The target is the transcription regulator PadR N-terminal domain-containing protein from a Candidatus Bathyarchaeota archaeon.

Target sequence: MKIDRNSNLRVRVIKTFTDILVIKYLKNKPSSSGYQILRYLNETLSIPFSPGTIYNEVYTLERKGFIKSSGNQDCRYYSLTVQGEELLNETVGKKKEIQDIVAEILSK

Starting antibody Fv, numbered sequentially along each chain: VH: EVQLLESGGGLVQPGGSLRLSCAASGFTFSEYLMNWVRQAPGKGLEWVSSILDNDRFTYYADSLKGRFTISRDNSKNTLYLQMNSLRAEDTAVYYCARNNEYAAGIWGQGTLVTVSS VL: QSVLTQPPSASGTPGQRVTISCTGTSSNLGAYNLVSWYQQLPGTAPKLLIYGSDRRPSGVPNRFSGSKSGTSASLAISGLRSEDFADYYCGTGDSNVGGEVFGGGTRLEIK

Predicted structure:
């Protein structure tokens, strides 16, 4: 079932970090397929991420050099690159800044 | 060799029900996203439904309005589509397809469903 | 009513090059880089021809190529052969749909 993304604030916030969620998963579970990433995120976050959303994100991260793949046209397995690890560390290091931005948006 | 074989199509009256099956072989069935895609006679392709490893994560085209249910039995390597409250516009060839992370890479031969009085 | 727009037909002569367009909106081709193309020979099931916008599955000749720019995607077929007579469909994701959205198909005729 497709959820109305404009009316569900939790889903909107979590999906803003889809790239980081994929990278965090791959840090802990290297050599994982897009299917395994999709299943994990749906189960853990109780959000019905569509297959297209996750597969497109994985493709985008690979093209940007944050993850790399092996395997064939039927099943590919992904692992984090050095650049991907750096992106994760940088983003986590901006936790306070992100929290302050959200607090500012919600002020008044 | 990877194969998908649909069955269960046939002629049914409007308001009726039909259950389609897709037998899979040649791959680890439980590790793949599975899809149903249909094609009305003389028309294009329309995605119907998708399912992850079990019935907890399923996806449906909005046009179905809860009339169809996708399921799978990983112990039998079989994908199912339960179709209820059938309408004339559901007349189509129904394809079972296995998705890779990019697209529907493997298709069955299809099974014809005809909804007619 | 296909979500993606393709010309209903195209034609060429053996040995020539033809392109087939696929036009979408911001919610599909504008937001998704994973574009697929499917070939459907008369009386058969669709077969994946291009994935990831420009990649070919094993066994697909390099005379088939794909590209994407903005809200448009294109399939190019060079060195046309009589066996290329088929319907061709593009597909991609859509932010409002839980699965793949398709073009209406293009029937390619070889003269």
């Amino acid at each position: 079932m497709k959820i109305d993304r404009n009316s569900n604030l939790r889903v909107r916030v979590i999906k803003t970090f889809t790239d980081i969620l994929v990278i965090k998963y791959l840090k802990n579970k290297p050599s994982s397929s897009g299917y395994q990433i999709l299943r994990y995120l749906n189960e853990t976050l109780s959000i019905p991420f569509s297959p297209g959303t996750i597969y497109n994100e994985v493709y985008t991260l690979e093209r940007k050099g944050f993850i790399k793949s092996s395997g064939n046209q039927d099943c590919r397995y992904y692992s984090l690159t050095v650049q991907g690890e750096e992106l994760l560390n940088e983003t986590v290091g901006k936790k306070k800044e992100i929290q302050d931005i959200v607090a500012e948006i919600l002020s008044k | 060799e990877v194969q998908l074989l649909e069955s269960g199509g046939g002629l049914v009256q409007p308001g009726g029900s039909l259950r389609l099956s897709c037998a899979a072989s040649g791959f680890t069935f439980s590790e793949y996203l599975m899809n149903w895609v249909r094609q009305a006679p003389g028309k294009g392709l329309e995605w119907v439904s998708s399912i992850l490893d079990n019935d907890r994560f399923t996806y449906y085209a909005d046009s179905l309005k809860g009339r169809f249910t996708i399921s799978r039995d990983n112990s039998k390597n079989t994908l199912y589509l339960q179709m209820n409250s059938l309408r004339a516009e559901d007349t189509a060839v129904y394809y079972c397809a296995r998705n890779n992370e990019y697209a529907a890479g493997i298709w069955g031969q299809g099974t014809l469903v005809t909804v007619s009085s | 009513q296909s979500v993606l727009t393709q010309p209903p037909s195209a034609s060429g002569t053996p040995g020539q090059r033809v392109t087939i367009s696929c036009t979408g909106t911001s919610s599909n081709l504008g937001a998704y880089n994973l574009v697929s193309w499917y070939q459907q020979l008369p009386g058969t099931a669709p077969k994946l021809l291009i994935y990831g916008s420009d990649r070919r599955p094993s066994g697909v000749p390099n005379r088939f190529s794909g590209s994407k720019s903005g809200t448009s995607a294109s399939l190019a077929i060079s060195g046309l052969r009589s066996e290329d007579f088929a319907d061709y469909y593009c597909g991609t994701g859509d932010s409002n749909v839980g699965g793949e959205v398709f073009g209406g198909g293009t029937r390619l005729e070889i003269k």

All structures and outcomes below are computational predictions, and none has been confirmed by experiment.

The first step is heavy Y59Q + E101L. Heavy Tyr59 hydrogen-bonds to target Asn42 and the Phe49 backbone, while heavy Glu101 bonds to the backbone of target Gly34 and Tyr35. The resulting complex is predicted to be looser than with the starting design, which remains the running best. Heavy Gln59 only grazes target Ser50 and Pro51, and heavy Leu101 rests against target Gly34, Tyr55 and Tyr78 without hydrogen bonds. Lost polar contacts may be responsible, but the two substitutions cannot be separated.

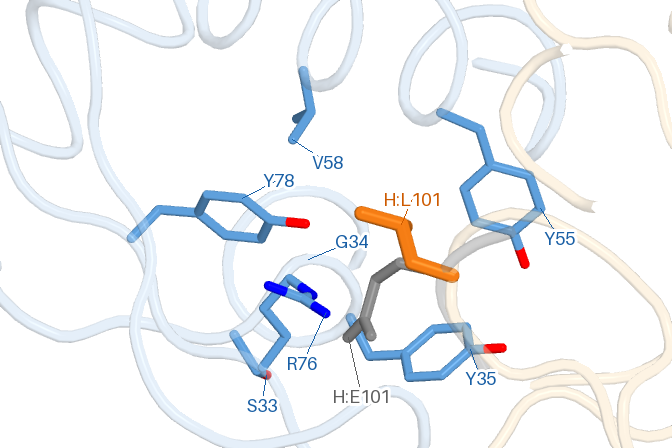
Heavy E101L is shown near target Gly34, Tyr35, Tyr55 and Tyr78, with the old side chain gray, the new one orange and target residues blue. The close-ups each come from a single predicted structure, whose polar contacts are dashed; the text follows the consensus of the predictions, so the two can differ.

The next step is heavy E31V + Y59L + N100R + Y102E, again replacing heavy Tyr59. Heavy Glu31 brushes target Tyr35, heavy Asn100 bonds to the target Gln73 backbone, and heavy Tyr102 meets target Tyr59, Arg76 and Tyr78. Incorporating these substitutions is expected to reduce affinity. The pose shifts, and heavy Arg100 takes over the salt bridge to target Asp74 from heavy Arg98. Heavy Leu59 lacks the tyrosine's hydrogen bonds, and heavy Glu102 lies against target Pro51 and Tyr55. The new charge pair seems only to replace an existing one.

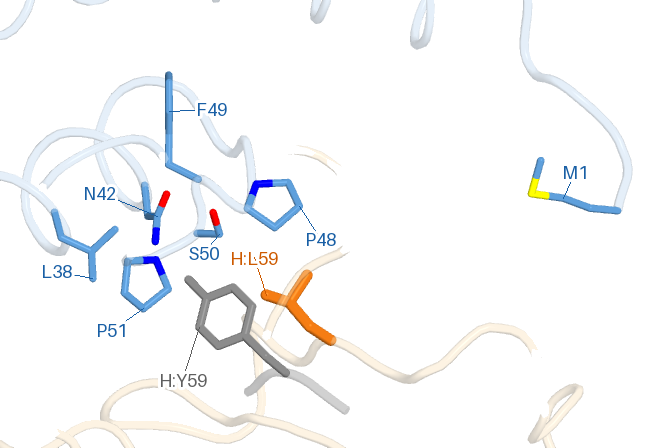
Heavy Y59L is shown with target Asn42, Pro48, Phe49, Ser50 and Pro51.

Light L34I + P57A changes a CDR-L1 leucine lying against target Tyr55, Asn56 and Tyr59, and a CDR-L2 proline that skims target Gln73. Predicted binding is improved, and this design becomes the running best. Light Ile34 keeps the leucine's partners, reaches target Gly52 and adds a backbone hydrogen bond to target Asn56. Light Ala57 stays peripheral, so a better fit of isoleucine against the target helix is a plausible, though not isolated, cause.

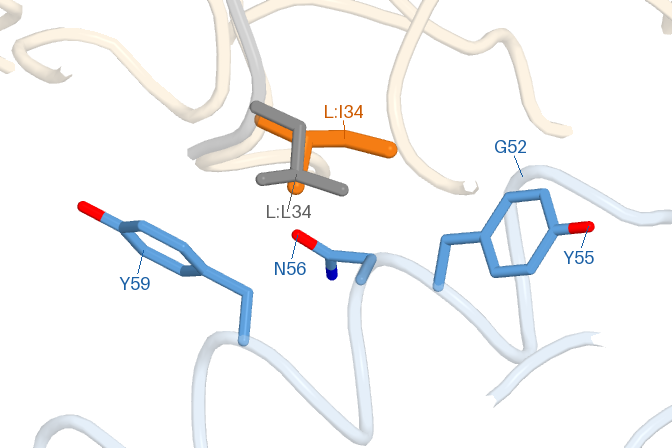
Light L34I is shown with target Gly52, Tyr55, Asn56 and Tyr59.

Light I34N + G98V replaces that isoleucine and a CDR-L3 glycine at the edge of target Ser50 and Pro51. The result is modelled as a looser binder than the running best. Light Asn34 retains only target Asn56, and light Val98 adds no real contact. A small polar side chain probably covers the target's helical tyrosines less well than isoleucine does.

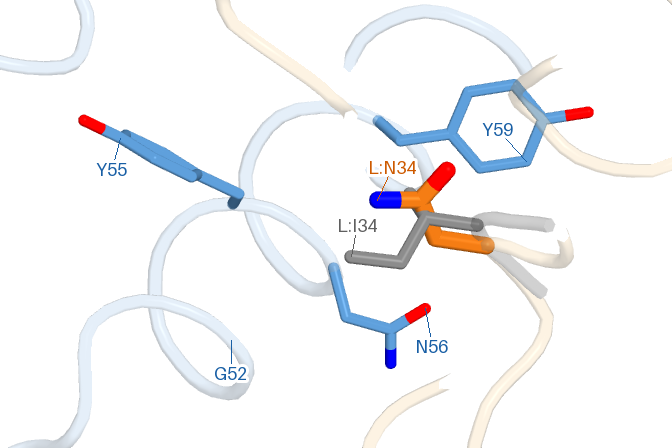
Light I34N is shown with target Gly52, Tyr55, Asn56 and Tyr59.

Heavy N99I + E101D alters CDR-H3, where heavy Asn99 scarcely meets target Tyr55 and heavy Glu101 bonds to the backbone of target Gly34 and Tyr35. The binder bearing this pair outperforms the running best in the prediction and replaces it. Heavy Asp101 forms a salt bridge with target Arg76 and a hydrogen bond with Tyr78, while heavy Ile99 has no stable contact. Heavy Tyr102 moves from target Tyr59 toward Pro51. The shorter acid appears well placed for the arginine, although the isoleucine may help by shaping the loop.

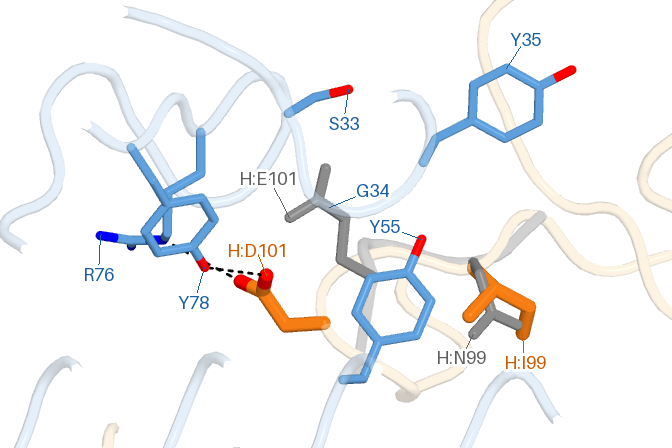
Heavy N99I + E101D is shown with target Gly34, Tyr35, Tyr55, Arg76 and Tyr78.

The following step is heavy N100H + D101I + Y102L with light D54L. Heavy Asn100 bonds to the target Asp74 backbone, heavy Asp101 pairs with target Arg76, heavy Tyr102 covers target Pro51, Gly52 and Tyr55, and light Asp54 pairs with target Arg63. Together the substitutions strongly disfavor predicted binding. Heavy His100 turns to target Gln73, heavy Leu102 keeps only target Gly52, and neither replacement for an aspartate engages the target firmly. Losing salt bridges along with aromatic surface likely accounts for the large drop.

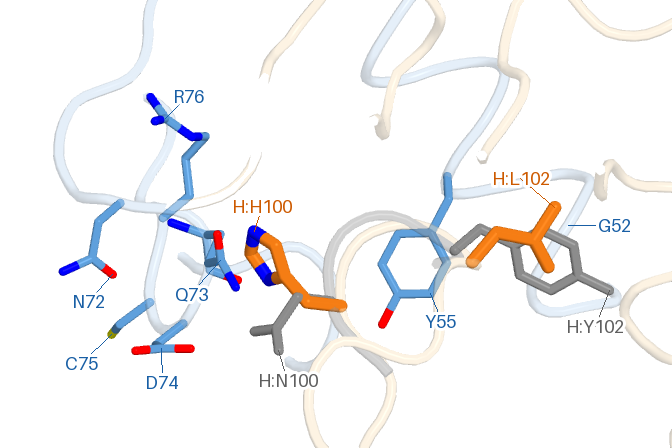
Heavy N100H + Y102L is shown with target Gly52, Tyr55, Gln73 and Asp74.

Heavy L33F + R56L comes with light R55T + S58D. Heavy Leu33 contacts target Pro51, heavy Arg56 grazes target Glu43, light Arg55 pairs with target Glu62, and the light Ser58 backbone bonds to target Gln73. The complex is predicted to be far looser than with the running best. Heavy Phe33 and light Asp58 preserve the earlier contacts, but heavy Leu56 is disengaged and light Thr55 loses its salt bridge. Heavy Asp101 also loses its bridge to target Arg76, so weakened charge pairing is a reasonable explanation.

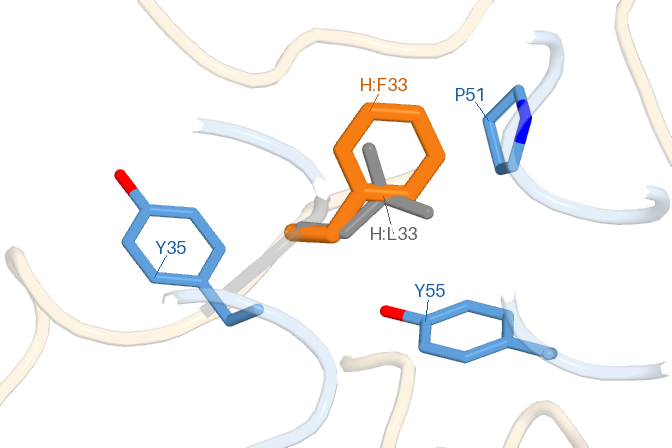
Heavy L33F is shown with target Tyr35, Pro51 and Tyr55.

Next is light Y32R + N33R + R55Y + A57G. Light Tyr32 and Asn33 together line target Gly52, Asn56 and Tyr59, light Arg55 pairs with target Glu62, and light Ala57 skims target Gln73. Incorporating the set is expected to reduce affinity sharply. Light Arg32 sits near the like charge of target Lys64, light Arg33 hardly reaches target Asn56, and light Tyr55 makes no salt bridge. Neighboring light Ala31 and Ile34 also lose contacts, suggesting that the arginines unseat CDR-L1 from the helix.

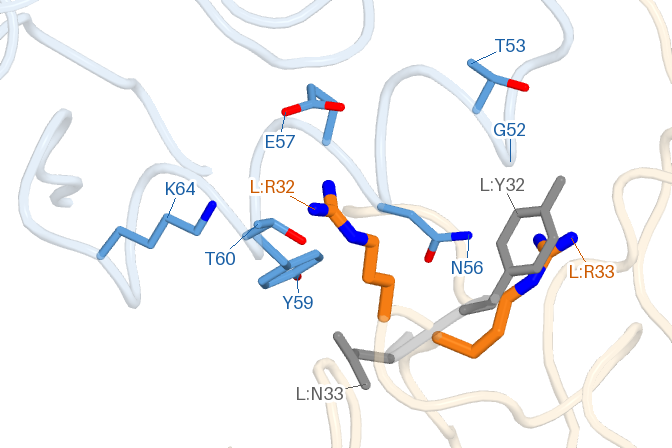
Light Y32R + N33R is shown with target Gly52, Asn56, Tyr59 and Lys64.

Heavy N100H + D101N is combined with light N33T + A57Y. The original heavy residues engage target Asp74, Arg76 and Tyr78, light Asn33 meets target Asn56 and Tyr59, and light Ala57 borders target Gln73. Computed binding is impaired. Heavy His100, light Thr33 and light Tyr57 all add contacts, whereas heavy Asn101 keeps the hydrogen bond to target Tyr78 but loses the salt bridge. Because asparagine closely matches aspartate in shape, the missing charge is a likely contributor.

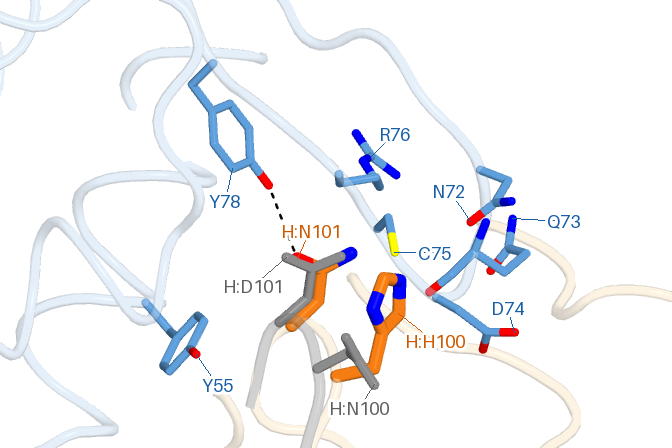
Heavy N100H + D101N is shown with target Gln73, Asp74, Arg76 and Tyr78.

Heavy N100L with light Y32F replaces an asparagine bonded to the target Asp74 backbone and a tyrosine resting on target Gly52 and Asn56. The resulting binder is predicted to be about as tight as the running best, which is retained. Light Phe32 makes the same contacts, suggesting that the hydroxyl is dispensable. Heavy Leu100 lies against target Gln73 and Asp74, perhaps offsetting the lost hydrogen bond.

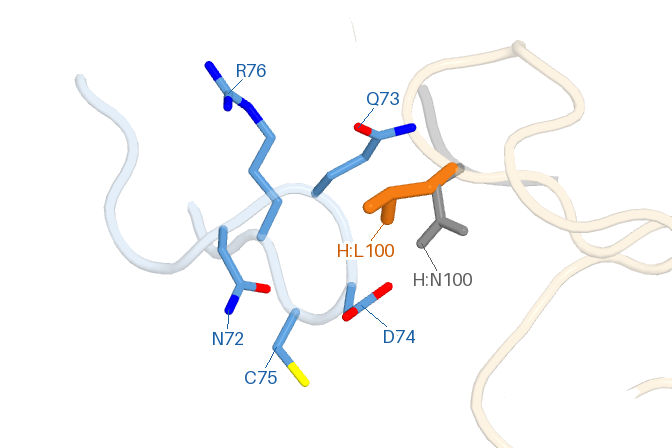
Heavy N100L is shown with target Asn72, Gln73, Asp74, Cys75 and Arg76.

Heavy L52I + D53V is joined by light A57P + G93S. In CDR-H2, heavy Leu52 contacts target Tyr35 and Leu38, and heavy Asp53 pairs with target Arg39 while lying close to target Glu43. Light Ala57 skims target Gln73, and light Gly93 has no stable contact. This binder outperforms the running best in the prediction and is carried forward. Heavy Ile52 adds contact with target Arg39 and a backbone hydrogen bond to target Tyr35, and heavy Val53 still lies along that arginine. The restored light Pro57 rests on target Gln73, and light Ser93 grazes target Gly52. Closer packing and relief of repulsion from target Glu43 may outweigh the lost salt bridge.

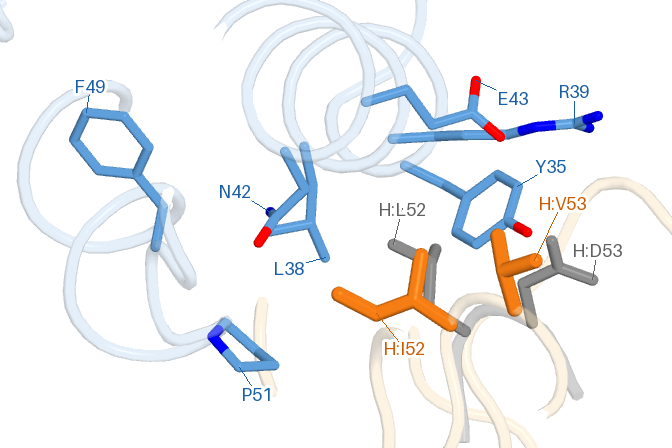
Heavy L52I + D53V is shown with target Tyr35, Leu38, Arg39 and Glu43.

Heavy Y32D with light Y32L changes a tyrosine in each chain. The heavy one bonds to the target Asp74 backbone, and the light one covers target Gly52 and Asn56. The pair strongly disfavors modelled binding. Heavy Asp32 only brushes target Tyr35, light Leu32 shifts to target Thr60, and CDR-H2 loses contacts with target Tyr35 and Arg39. Either ring, or both, may help hold the binder in position.

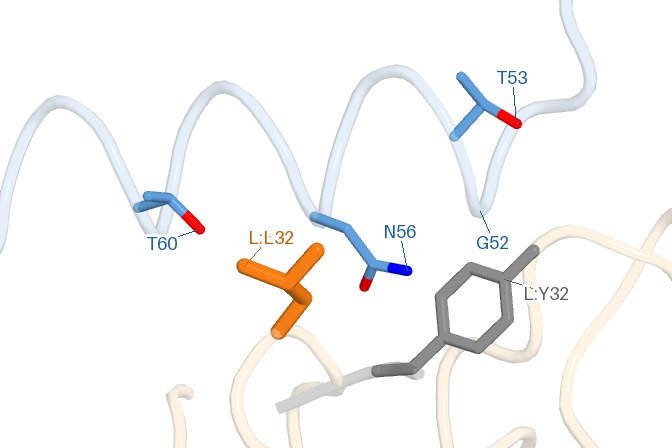
Light Y32L is shown with target Gly52, Thr53, Asn56 and Thr60.

Light Y51S + P57Y alters two residues touching target Gln73, of which the framework tyrosine also hydrogen-bonds to target Arg76. Predicted binding is roughly preserved, and the running best stands. Light Ser51 disengages, and heavy Asn100 loses its hold on target Gln73 and Asp74. Light Tyr57, however, contacts the former and hydrogen-bonds to the latter, which may compensate.

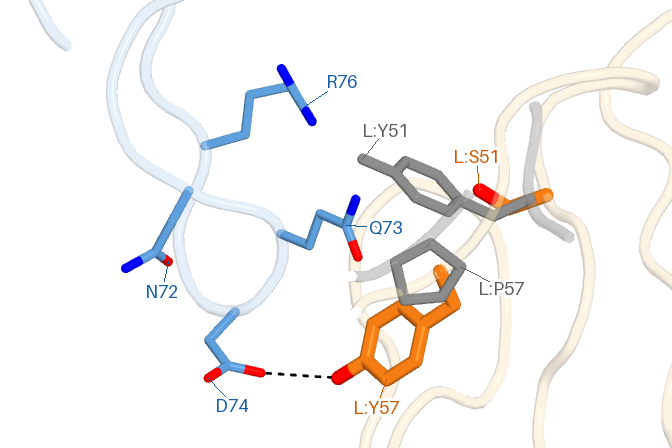
Light Y51S + P57Y is shown with target Asn72, Gln73, Asp74 and Arg76.

Heavy Y59M with light P57S replaces the tyrosine bonded to target Asn42 and Phe49 and the proline against target Gln73. The complex is predicted to be about as tight as with the running best, and the pair is not kept. Heavy Met59 rests on target Pro51, light Ser57 loses contact, and CDR-H2 gains some packing. The tyrosine's hydrogen bonds therefore appear dispensable here. Firm contact with target Pro51, which glutamine and leucine lack at this position, may matter more.

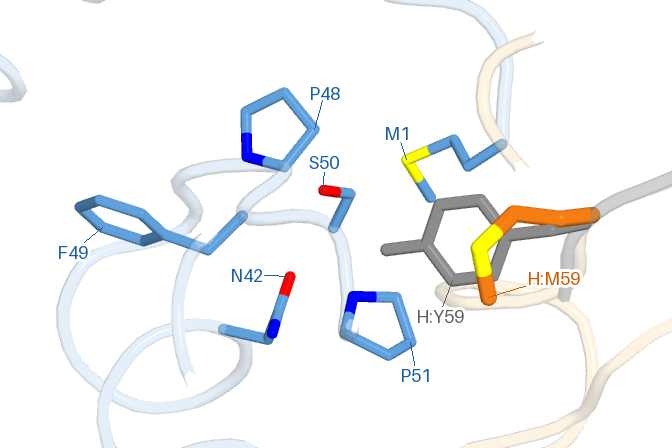
Heavy Y59M is shown with target Asn42, Phe49, Ser50 and Pro51.

Light I34W + R55N replaces the isoleucine spanning target Gly52, Tyr55, Asn56 and Tyr59 and the arginine paired with target Glu62. Incorporating the pair is expected to reduce affinity. Light Trp34 retains only target Asn56 and Tyr59, light Asn55 has no stable contact, and heavy Tyr102 leaves target Pro51 and Gly52. Excess bulk, the lost salt bridge or both could be responsible.

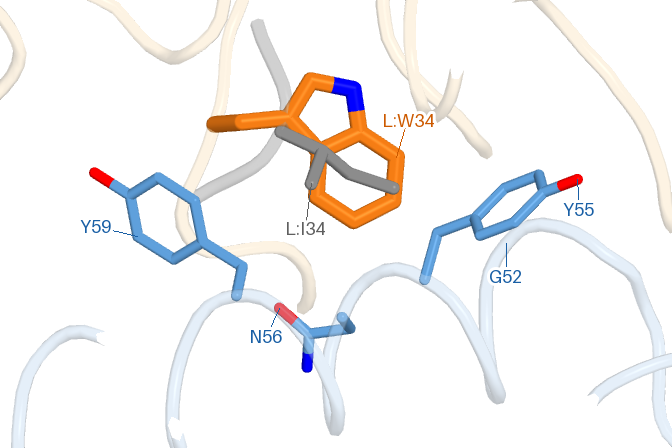
Light I34W is shown with target Gly52, Tyr55, Asn56 and Tyr59.

The best design overall carries heavy L52I + D53V + N99I + E101D and light L34I + G93S, with light position 57 back to proline. It is predicted to bind far better than the starting design, and its interface is modelled with confidence.

Final sequence: VH: EVQLLESGGGLVQPGGSLRLSCAASGFTFSEYLMNWVRQAPGKGLEWVSSIIVNDRFTYYADSLKGRFTISRDNSKNTLYLQMNSLRAEDTAVYYCARINDYAAGIWGQGTLVTVSS VL: QSVLTQPPSASGTPGQRVTISCTGTSSNLGAYNIVSWYQQLPGTAPKLLIYGSDRRPSGVPNRFSGSKSGTSASLAISGLRSEDFADYYCGTSDSNVGGEVFGGGTRLEIK

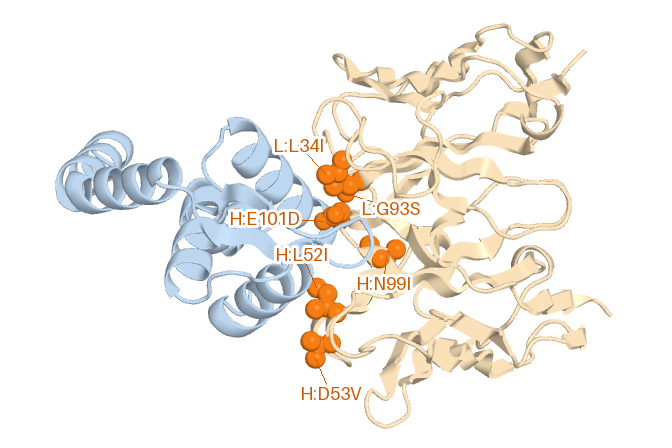
The whole final complex is shown with the target pale blue, the binder pale orange and the side chains that differ from the start as orange spheres.

Because every step combines substitutions, the preferences at individual positions are inferences. Along the target helix from Pro51 to Tyr59, the predictions favor isoleucine at light 34, an aromatic ring at light 32 and tyrosine at heavy 102, with the CDR-L1 backbone bonded to target Asn56. They favor charge pairing of heavy Asp101 with target Arg76, heavy Arg98 with target Asp74, light Arg55 with target Glu62 and light Asp54 with target Arg63. Near target Tyr35, Arg39 and Glu43, they favor branched hydrophobic residues at heavy 52 and 53.

Methionine at heavy 59, leucine at heavy 100 and several residues at light 57 are tolerated in the combinations tried. The predictions disfavor designs that remove the acid at heavy 101 or the arginine at light 55, place a small polar or very bulky residue at light 34, put arginines at light 32 and 33, or strip the aromatic rings from position 32 of both chains.